# Fitting a minibinder to the sulfur carrier protein ThiS

The binder covers a surface of ThiS, a sulfur carrier protein from a Nitrososphaeria archaeon, where hydrophobic strand and loop residues run into the C-terminal tail, with charged side chains around the rim.

Target sequence: MTKVRTKYLAAMREFTEKPGEEIELPENATITTYIEEILKRYPEAKKYLLSNDGKLRDGINVAVNGDVVPRSRYEQTLLRDGDEVVIIPPIAGG

Starting binder, 65 residues: QPPGNAPLSPDEYEVAYLILKYYGAALRRGDHDSPETRELRAQAERLRREYGAAFREIMRELAAR

Here is the predicted structure of the unmutated complex.
Amino acid sequence: MTKVRTKYLAAMREFTEKPGEEIELPENATITTYIEEILKRYPEAKKYLLSNDGKLRDGINVAVNGDVVPRSRYEQTLLRDGDEVVIIPPIAGG
Amino acid sequence: QPPGNAPLSPDEYEVAYLILKYYGAALRRGDHDSPETRELRAQAERLRREYGAAFREIMRELAAR
């Protein structure tokens, strides 16, 4: 099992009712694995995070240890024990 | 949208801080044109335009690191 730390920002903090948590993932987990686990735990975040075609909405990014990861690499980016993963939404406004 | 100096909530301020931090990091790596950097740039430009006081404060905090 790989444990990652996640931080919840903006609406994600409301959906989860917490500022963050540790998440256990299977070995060889990727960013895609992380997103799937978040949606399993908090299905109400689906419309916030995903567009109707099931892709991550434009303007939402994922950072690992302070580095934004390209969406094209989500399936290849392995997460390690102790990594910090943050979903970064766009600024709400208008 | 009117140009403005709208306040950011504490949650929004934290998001804005990370957007500007990660945009700066991308530019320092020489990444000016990836889709991800373009998204960060659009948000940074929006912050400067609509939330100018918060934008300037965040830029000062990032420079003081």
């Amino acid at each position: 099992m790989t444990k990652v730390r996640t931080k919840y920002l903006a609406a994600m903090r409301e959906f989860t009712e917490k500022p963050g948590e540790e998440i256990e993932l299977p070995e060889n987990a990727t960013i895609t694995t992380y997103i799937e686990e978040i949606l399993k735990r908090y299905p109400e975040a689906k419309k916030y995070l995903l567009s109707n075609d099931g892709k991550l909405r434009d303007g939402i990014n994922v950072a690992v240890n302070g580095d934004v990861v390209p969406r094209s690499r989500y399936e290849q980016t392995l997460l390690r024990d102790g990594d910090e993963v943050v979903i970064i939404p766009p600024i709400a406004g208008g | 949208q009117p140009p403005g100096n709208a306040p950011l909530s504490p949650d929004e301020y934290e998001v804005a801080y990370l957007i500007l931090k990660y945009y700066g990091a991308a530019l320092r790596r020489g990444d000016h044109d990836s889709p991800e950097t373009r998204e960060l740039r659009a948000q940074a430009e929006r912050l400067r335009r609509e939330y100018g006081a918060a934008f300037r404060e965040i830029m000062r905090e990032l420079a003081a690191r």

The binder's first helix lies across target L9, I88 and I91, with salt bridges to target K7 and R13 at one end and D67 at the other. Its second helix runs from target V68 and R71 to the tail. All structures and effects here come from comparing computed models, not from measurement. Each step makes one or more replacements in the working design, the best binder so far.

## The target's strands and the base of its tail

The first step is L18V, and this variant is predicted to bind the target better. In the first helix, binder L18 rests against target L9, whereas V18 meets both L9 and I88. The shorter, branched side chain probably sits better between these hydrophobic residues, although binder Q43 loses its hydrogen bond to the target I91 backbone. L18V is carried forward.

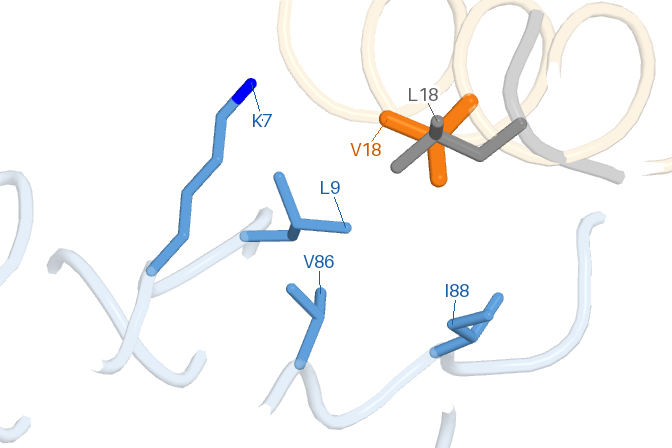
L18V beside target K7, L9, V86 and I88, with the old side chain in gray, the new one in orange and target residues in blue. Only one of the repeated predictions is pictured each time, with dashes for its possible hydrogen bonds; the discussion ignores those that don't recur across predictions.

Variant Q43S behaves in the model much like the working design. Binder Q43, in the second helix, only grazes target G59, P90 and I91, and serine makes no lasting contact. There seems to be little here to lose by shortening the side chain. The working design keeps Q43.

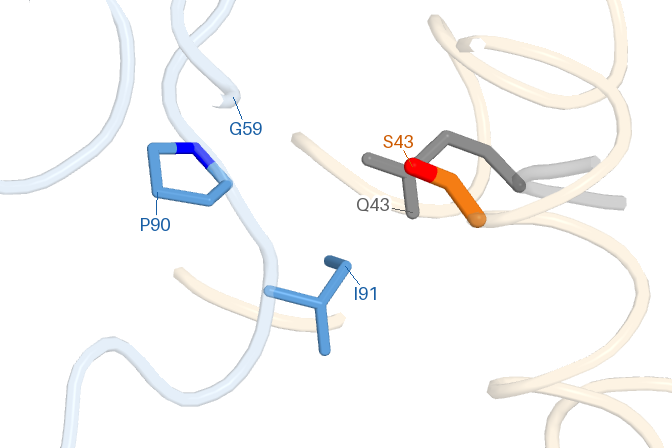
Q43S near target G59, P90 and I91.

Bearing the Y22V replacement, the binder is predicted to bind far more strongly. Binder Y22 spreads over target A63, G66 and I88, while valine keeps only I88. Elsewhere, binder R29 settles against target D67, and binder E36 and Q43 gain hydrogen bonds to the backbone of target R71 and I91, respectively. Removing the bulky ring may let both helices sit closer. Y22V joins the working design.

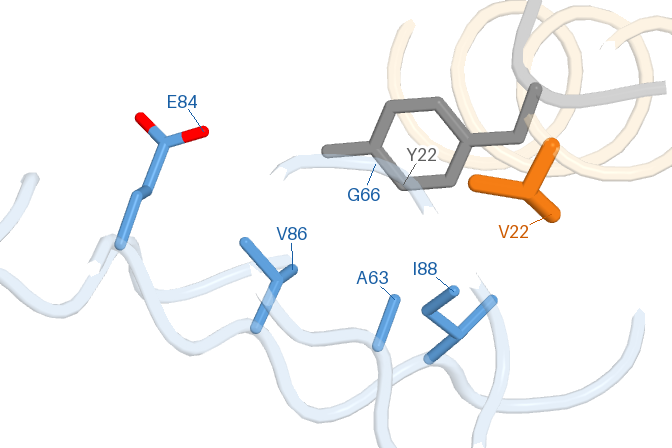
Y22V with target A63, G66, E84, V86 and I88.

Set against the working design, the A16L variant shows far weaker predicted binding. Alanine and leucine at this first-helix position both merely brush target I91. Meanwhile, binder E14 loses its salt bridge to target K7, and binder Q43 its hydrogen bond to the tail. The extra bulk may shift the helices, but the local contacts do not explain so large a drop. A16 stays.

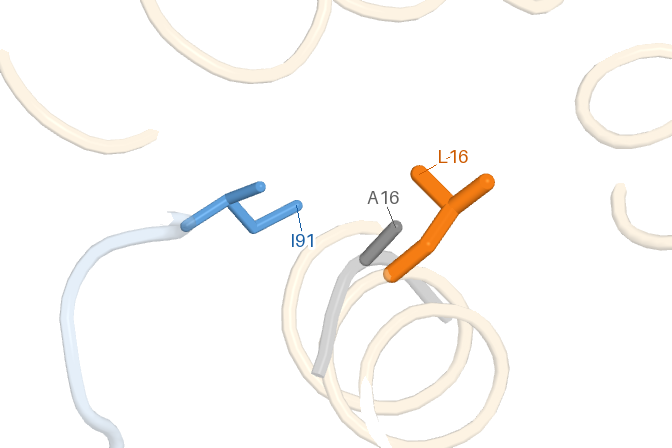
A16L next to target I91.

With L40I in place, the binder is expected to fall far short of the working design. Either side chain reaches from the second helix to target V68. Binder Y51 gains contact with target I91, but the binder loses its salt bridge to K7, its packing against D67 and its hydrogen bond to the R71 backbone. Isoleucine branches closer to the backbone than leucine, which may alter how the helix sits. L40 is retained.

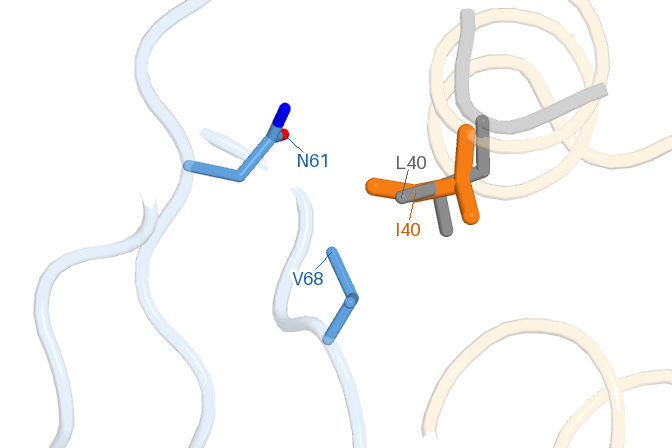
L40I with target N61 and V68.

## The first helix and the patch around target L9 and R13

According to the structural model, combining D11H, E14S and R29N decreases binding. Binder H11 touches target R13 without the former salt bridge, S14 gives up glutamate's contacts with target K7, L9 and R13, and N29 offers target D67 a hydrogen bond in place of a salt bridge. Lost charge pairing is a likely cause, though no single replacement can be blamed. None is kept.

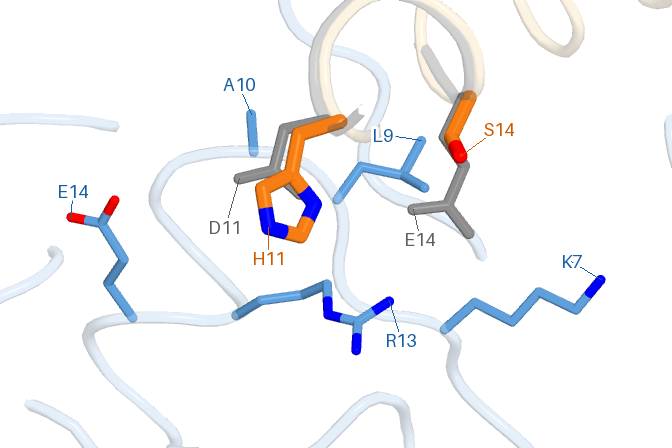
D11H and E14S on the binder, with target K7, L9, A10, R13 and E14.

As for the V18F variant, it is predicted to bind about as well as the working design. The ring keeps valine's contacts with target L9 and I88 and extends to K7 and V86, while binder L40 loses its packing against target V68. Reaching both L9 and I88, as valine and phenylalanine do and leucine does not, may matter more than size. V18 remains.

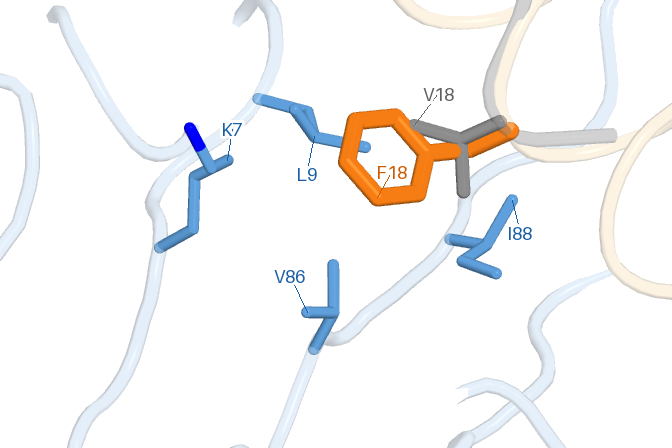
V18F among target K7, L9, V86 and I88.

Variant E14L behaves as a weaker binder in the model. Leucine still leans on target L9 but cannot form glutamate's salt bridges to K7 and R13, and binder D11 slips off target A10. Hydrophobic contact apparently cannot make up for a negative charge beside these basic residues. The replacement is dropped.

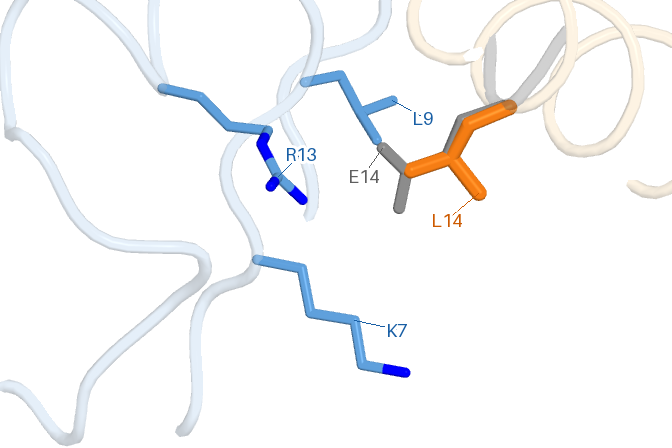
Binder replacement E14L with target K7, L9 and R13.

Bearing E12F, I19L and E39M together, the binder is predicted to bind far less strongly. Binder F12 lies against target A10, I91 and A92, where glutamate had little contact, and binder V15 gains target L9. However, L19 loosens isoleucine's hold on target I88 and I91. In the second helix, M39 trades a hydrogen bond to target N61 and a salt bridge to R71 for contact with G59. These losses may outweigh the added hydrophobic surface, but their shares cannot be separated. All three are discarded.

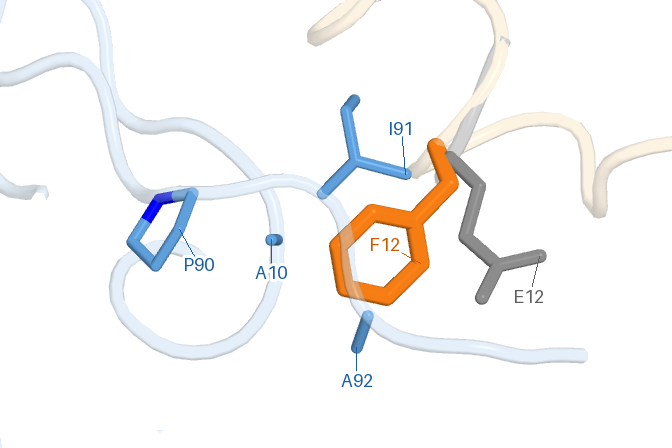
E12F with target A10, P90, I91 and A92.

When the E14D variant is compared with the working design, its computed binding is about the same. The shorter aspartate keeps the salt bridge to target R13 while letting go of K7 and L9. Read alongside E14L, this suggests that pairing with R13 is the position's main job. It also makes the lost K7 bridge an unlikely explanation for A16L and L40I. Binder E14 stays.

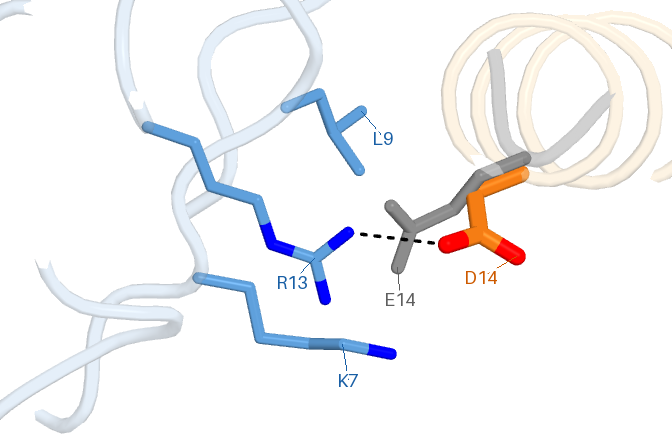
Binder replacement E14D with target K7, L9 and R13.

With V15A in place, the binder is predicted to underperform the working design. Binder V15 nestles against target P89 and I91, whereas alanine only skims L9, A10 and P89. Binder D11 also loses contact with target A10. A lone methyl group is probably too small to fill the space at the base of the tail, and V15 is kept.

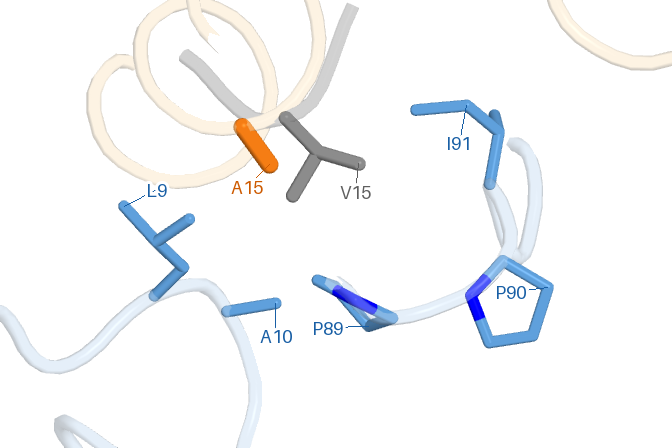
V15A with target L9, A10, P89, P90 and I91.

The model indicates that D11Y decreases binding. Binder D11 touches target A10 and pairs with R13, though it also lies near the negative charge of the target's own E14. Tyrosine removes that repulsion and rests on R13, but loses the salt bridge and the A10 contact. The attraction seems worth more than the repulsion costs, so D11 stays.

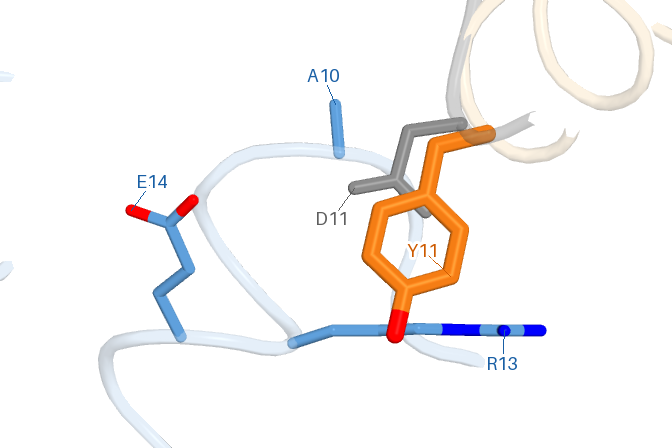
D11Y with target A10, R13 and E14.

## Target V68, the tail and the surface between them

In the case of the L40N variant, predicted binding is far worse. Binder L40 covers target V68, but with asparagine the model finds no reliable placement for the binder, so new contacts cannot be read. A polar amide is plausibly a poor partner for valine. Together with L40I, this suggests that both hydrophobicity and shape count here. L40 remains.

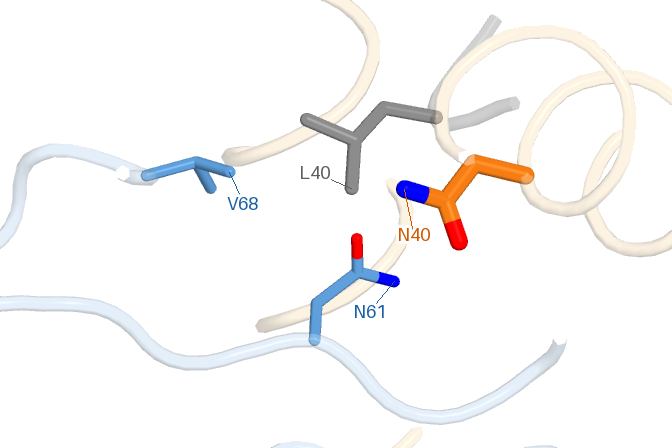
L40N with target N61 and V68.

The variant carrying I19T, Q43S and R46I behaves as an improved binder in the model. Binder I46 lies along target I91, A92 and G93, replacing arginine's hydrogen bonds to the tail backbone. Binder S43 keeps the hydrogen bond to the target I91 backbone and touches I91 instead of P90, while T19 has a lighter hold on target I88 and I91 than isoleucine.

Farther away, binder V22 gains contact with target A63, binder E36 with target N61, and binder E39 forms a hydrogen bond to the target G59 backbone. Binder D11 draws away from target A10 and E14. The whole binder seems to settle slightly differently, and this step alone cannot assign the credit. All three replacements are carried forward.

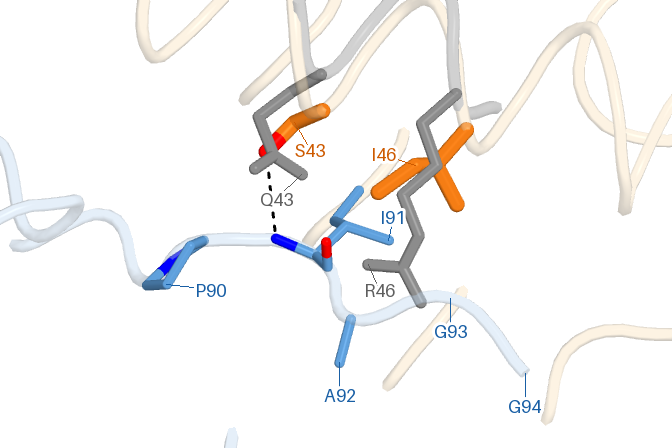
R46I and Q43S along target P90, I91, A92, G93 and G94.

Bearing R29L, L40Y and L47W, the binder is expected to bind far more weakly. The original side chains form a salt bridge with target D67 and hydrophobic contacts with V68 and I91, respectively. The variant cannot be placed on the target with confidence. Crowding by the aromatic rings and loss of the charge pair are both possible causes, and none of the replacements is kept.

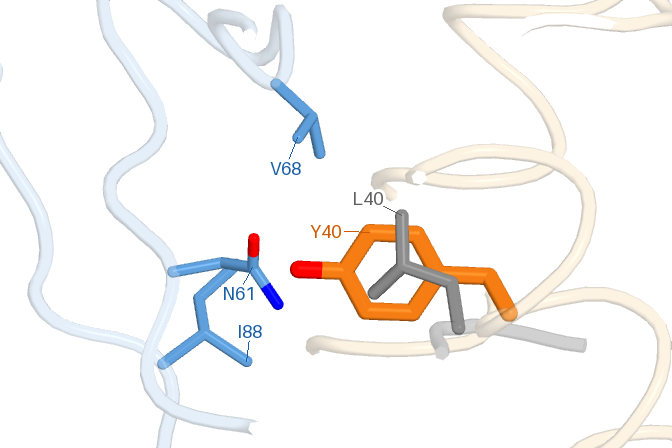
L40Y with target N61, V68 and I88.

Set against the working design, the T19W variant has far poorer computed binding. Threonine only brushes target I88, P89 and I91, while tryptophan presses on all of them and on P90, adding a hydrogen bond to the P89 backbone. Yet binder V15, V22 and E36 lose target I91, A63 and N61, respectively. The ring may act as a wedge, gaining local contact at the expense of the wider fit. T19 stays.

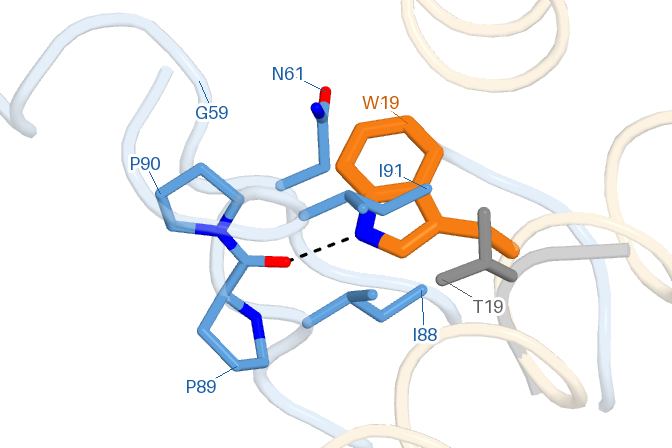
T19W among target G59, N61, I88, P89, P90 and I91.

With I46R in place, the binder is predicted to trail the working design by a wide margin. The restored arginine forms a hydrogen bond to the target A92 backbone but gives up isoleucine's packing along I91, A92 and G93. Packing against target A63, N61 and G59 also disappears, despite gains at A10 and A92 from the first helix. This reversal isolates position 46 and suggests that its hydrophobic contact with the tail matters greatly, at least alongside T19 and S43. I46 is retained.

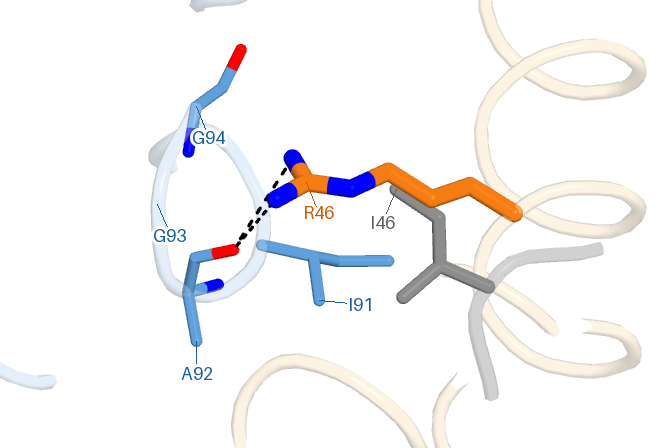
I46R along target I91, A92, G93 and G94.

According to the structural model, T19I, V22A and R65Q together decrease binding. Binder I19 regains a firm contact with target I88 and I91, although binder V15 loses I91. Binder A22 only grazes target G66, V68 and I88, where valine covers these and A63. Position 65, at the binder's end, makes no lasting contact either way. Underfilling at position 22 is a plausible cause, but it is not tested alone. The working design is unchanged.

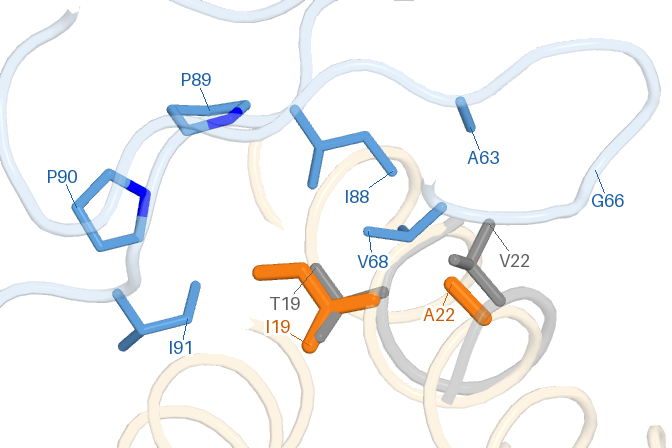
V22A and T19I with target A63, G66, V68, I88, P89, P90 and I91.

## The interface as a whole

The best design carries L18V, I19T, Y22V, Q43S and R46I. It is predicted to bind far better than the starting binder, and its interface is modelled with confidence.

Final binder: QPPGNAPLSPDEYEVAYVTLKVYGAALRRGDHDSPETRELRASAEILRREYGAAFREIMRELAAR

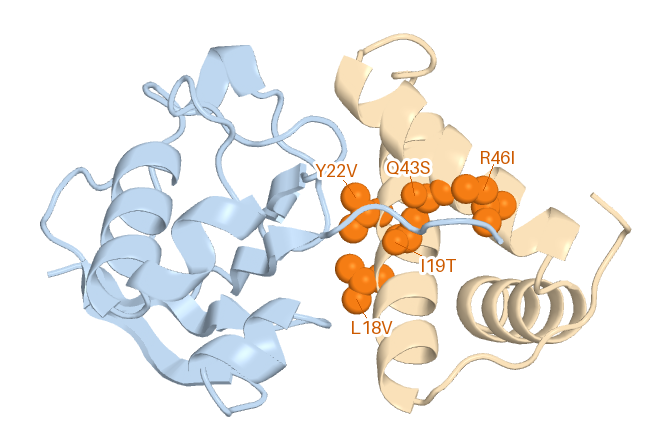
The final complex, with the target in pale blue, the binder in pale orange and side chains that differ from the start as orange spheres.

The predictions favor mostly compact hydrophobic side chains across the middle of this interface. On the binder's first helix, that means valine at 15 against target P89 and I91, valine or phenylalanine at 18 spanning L9 and I88, and valine at 22 over A63, V68 and I88. On the second helix, they favor leucine at 40 against target V68 and isoleucine at 46 along the tail, with a small polar serine accepted at 43.

At the rim, the predictions favor acidic side chains at binder positions 11 and 14 facing target R13, with either glutamate or aspartate serving at 14. The best design also pairs binder R29 with target D67, and binder E36 and E39 with target R71, though none of these is tested alone. The changes to avoid are removing the charges that face R13, shrinking position 15, adding bulk at 16, placing a large ring at 19 or 22, and altering the shape or polarity of binder L40.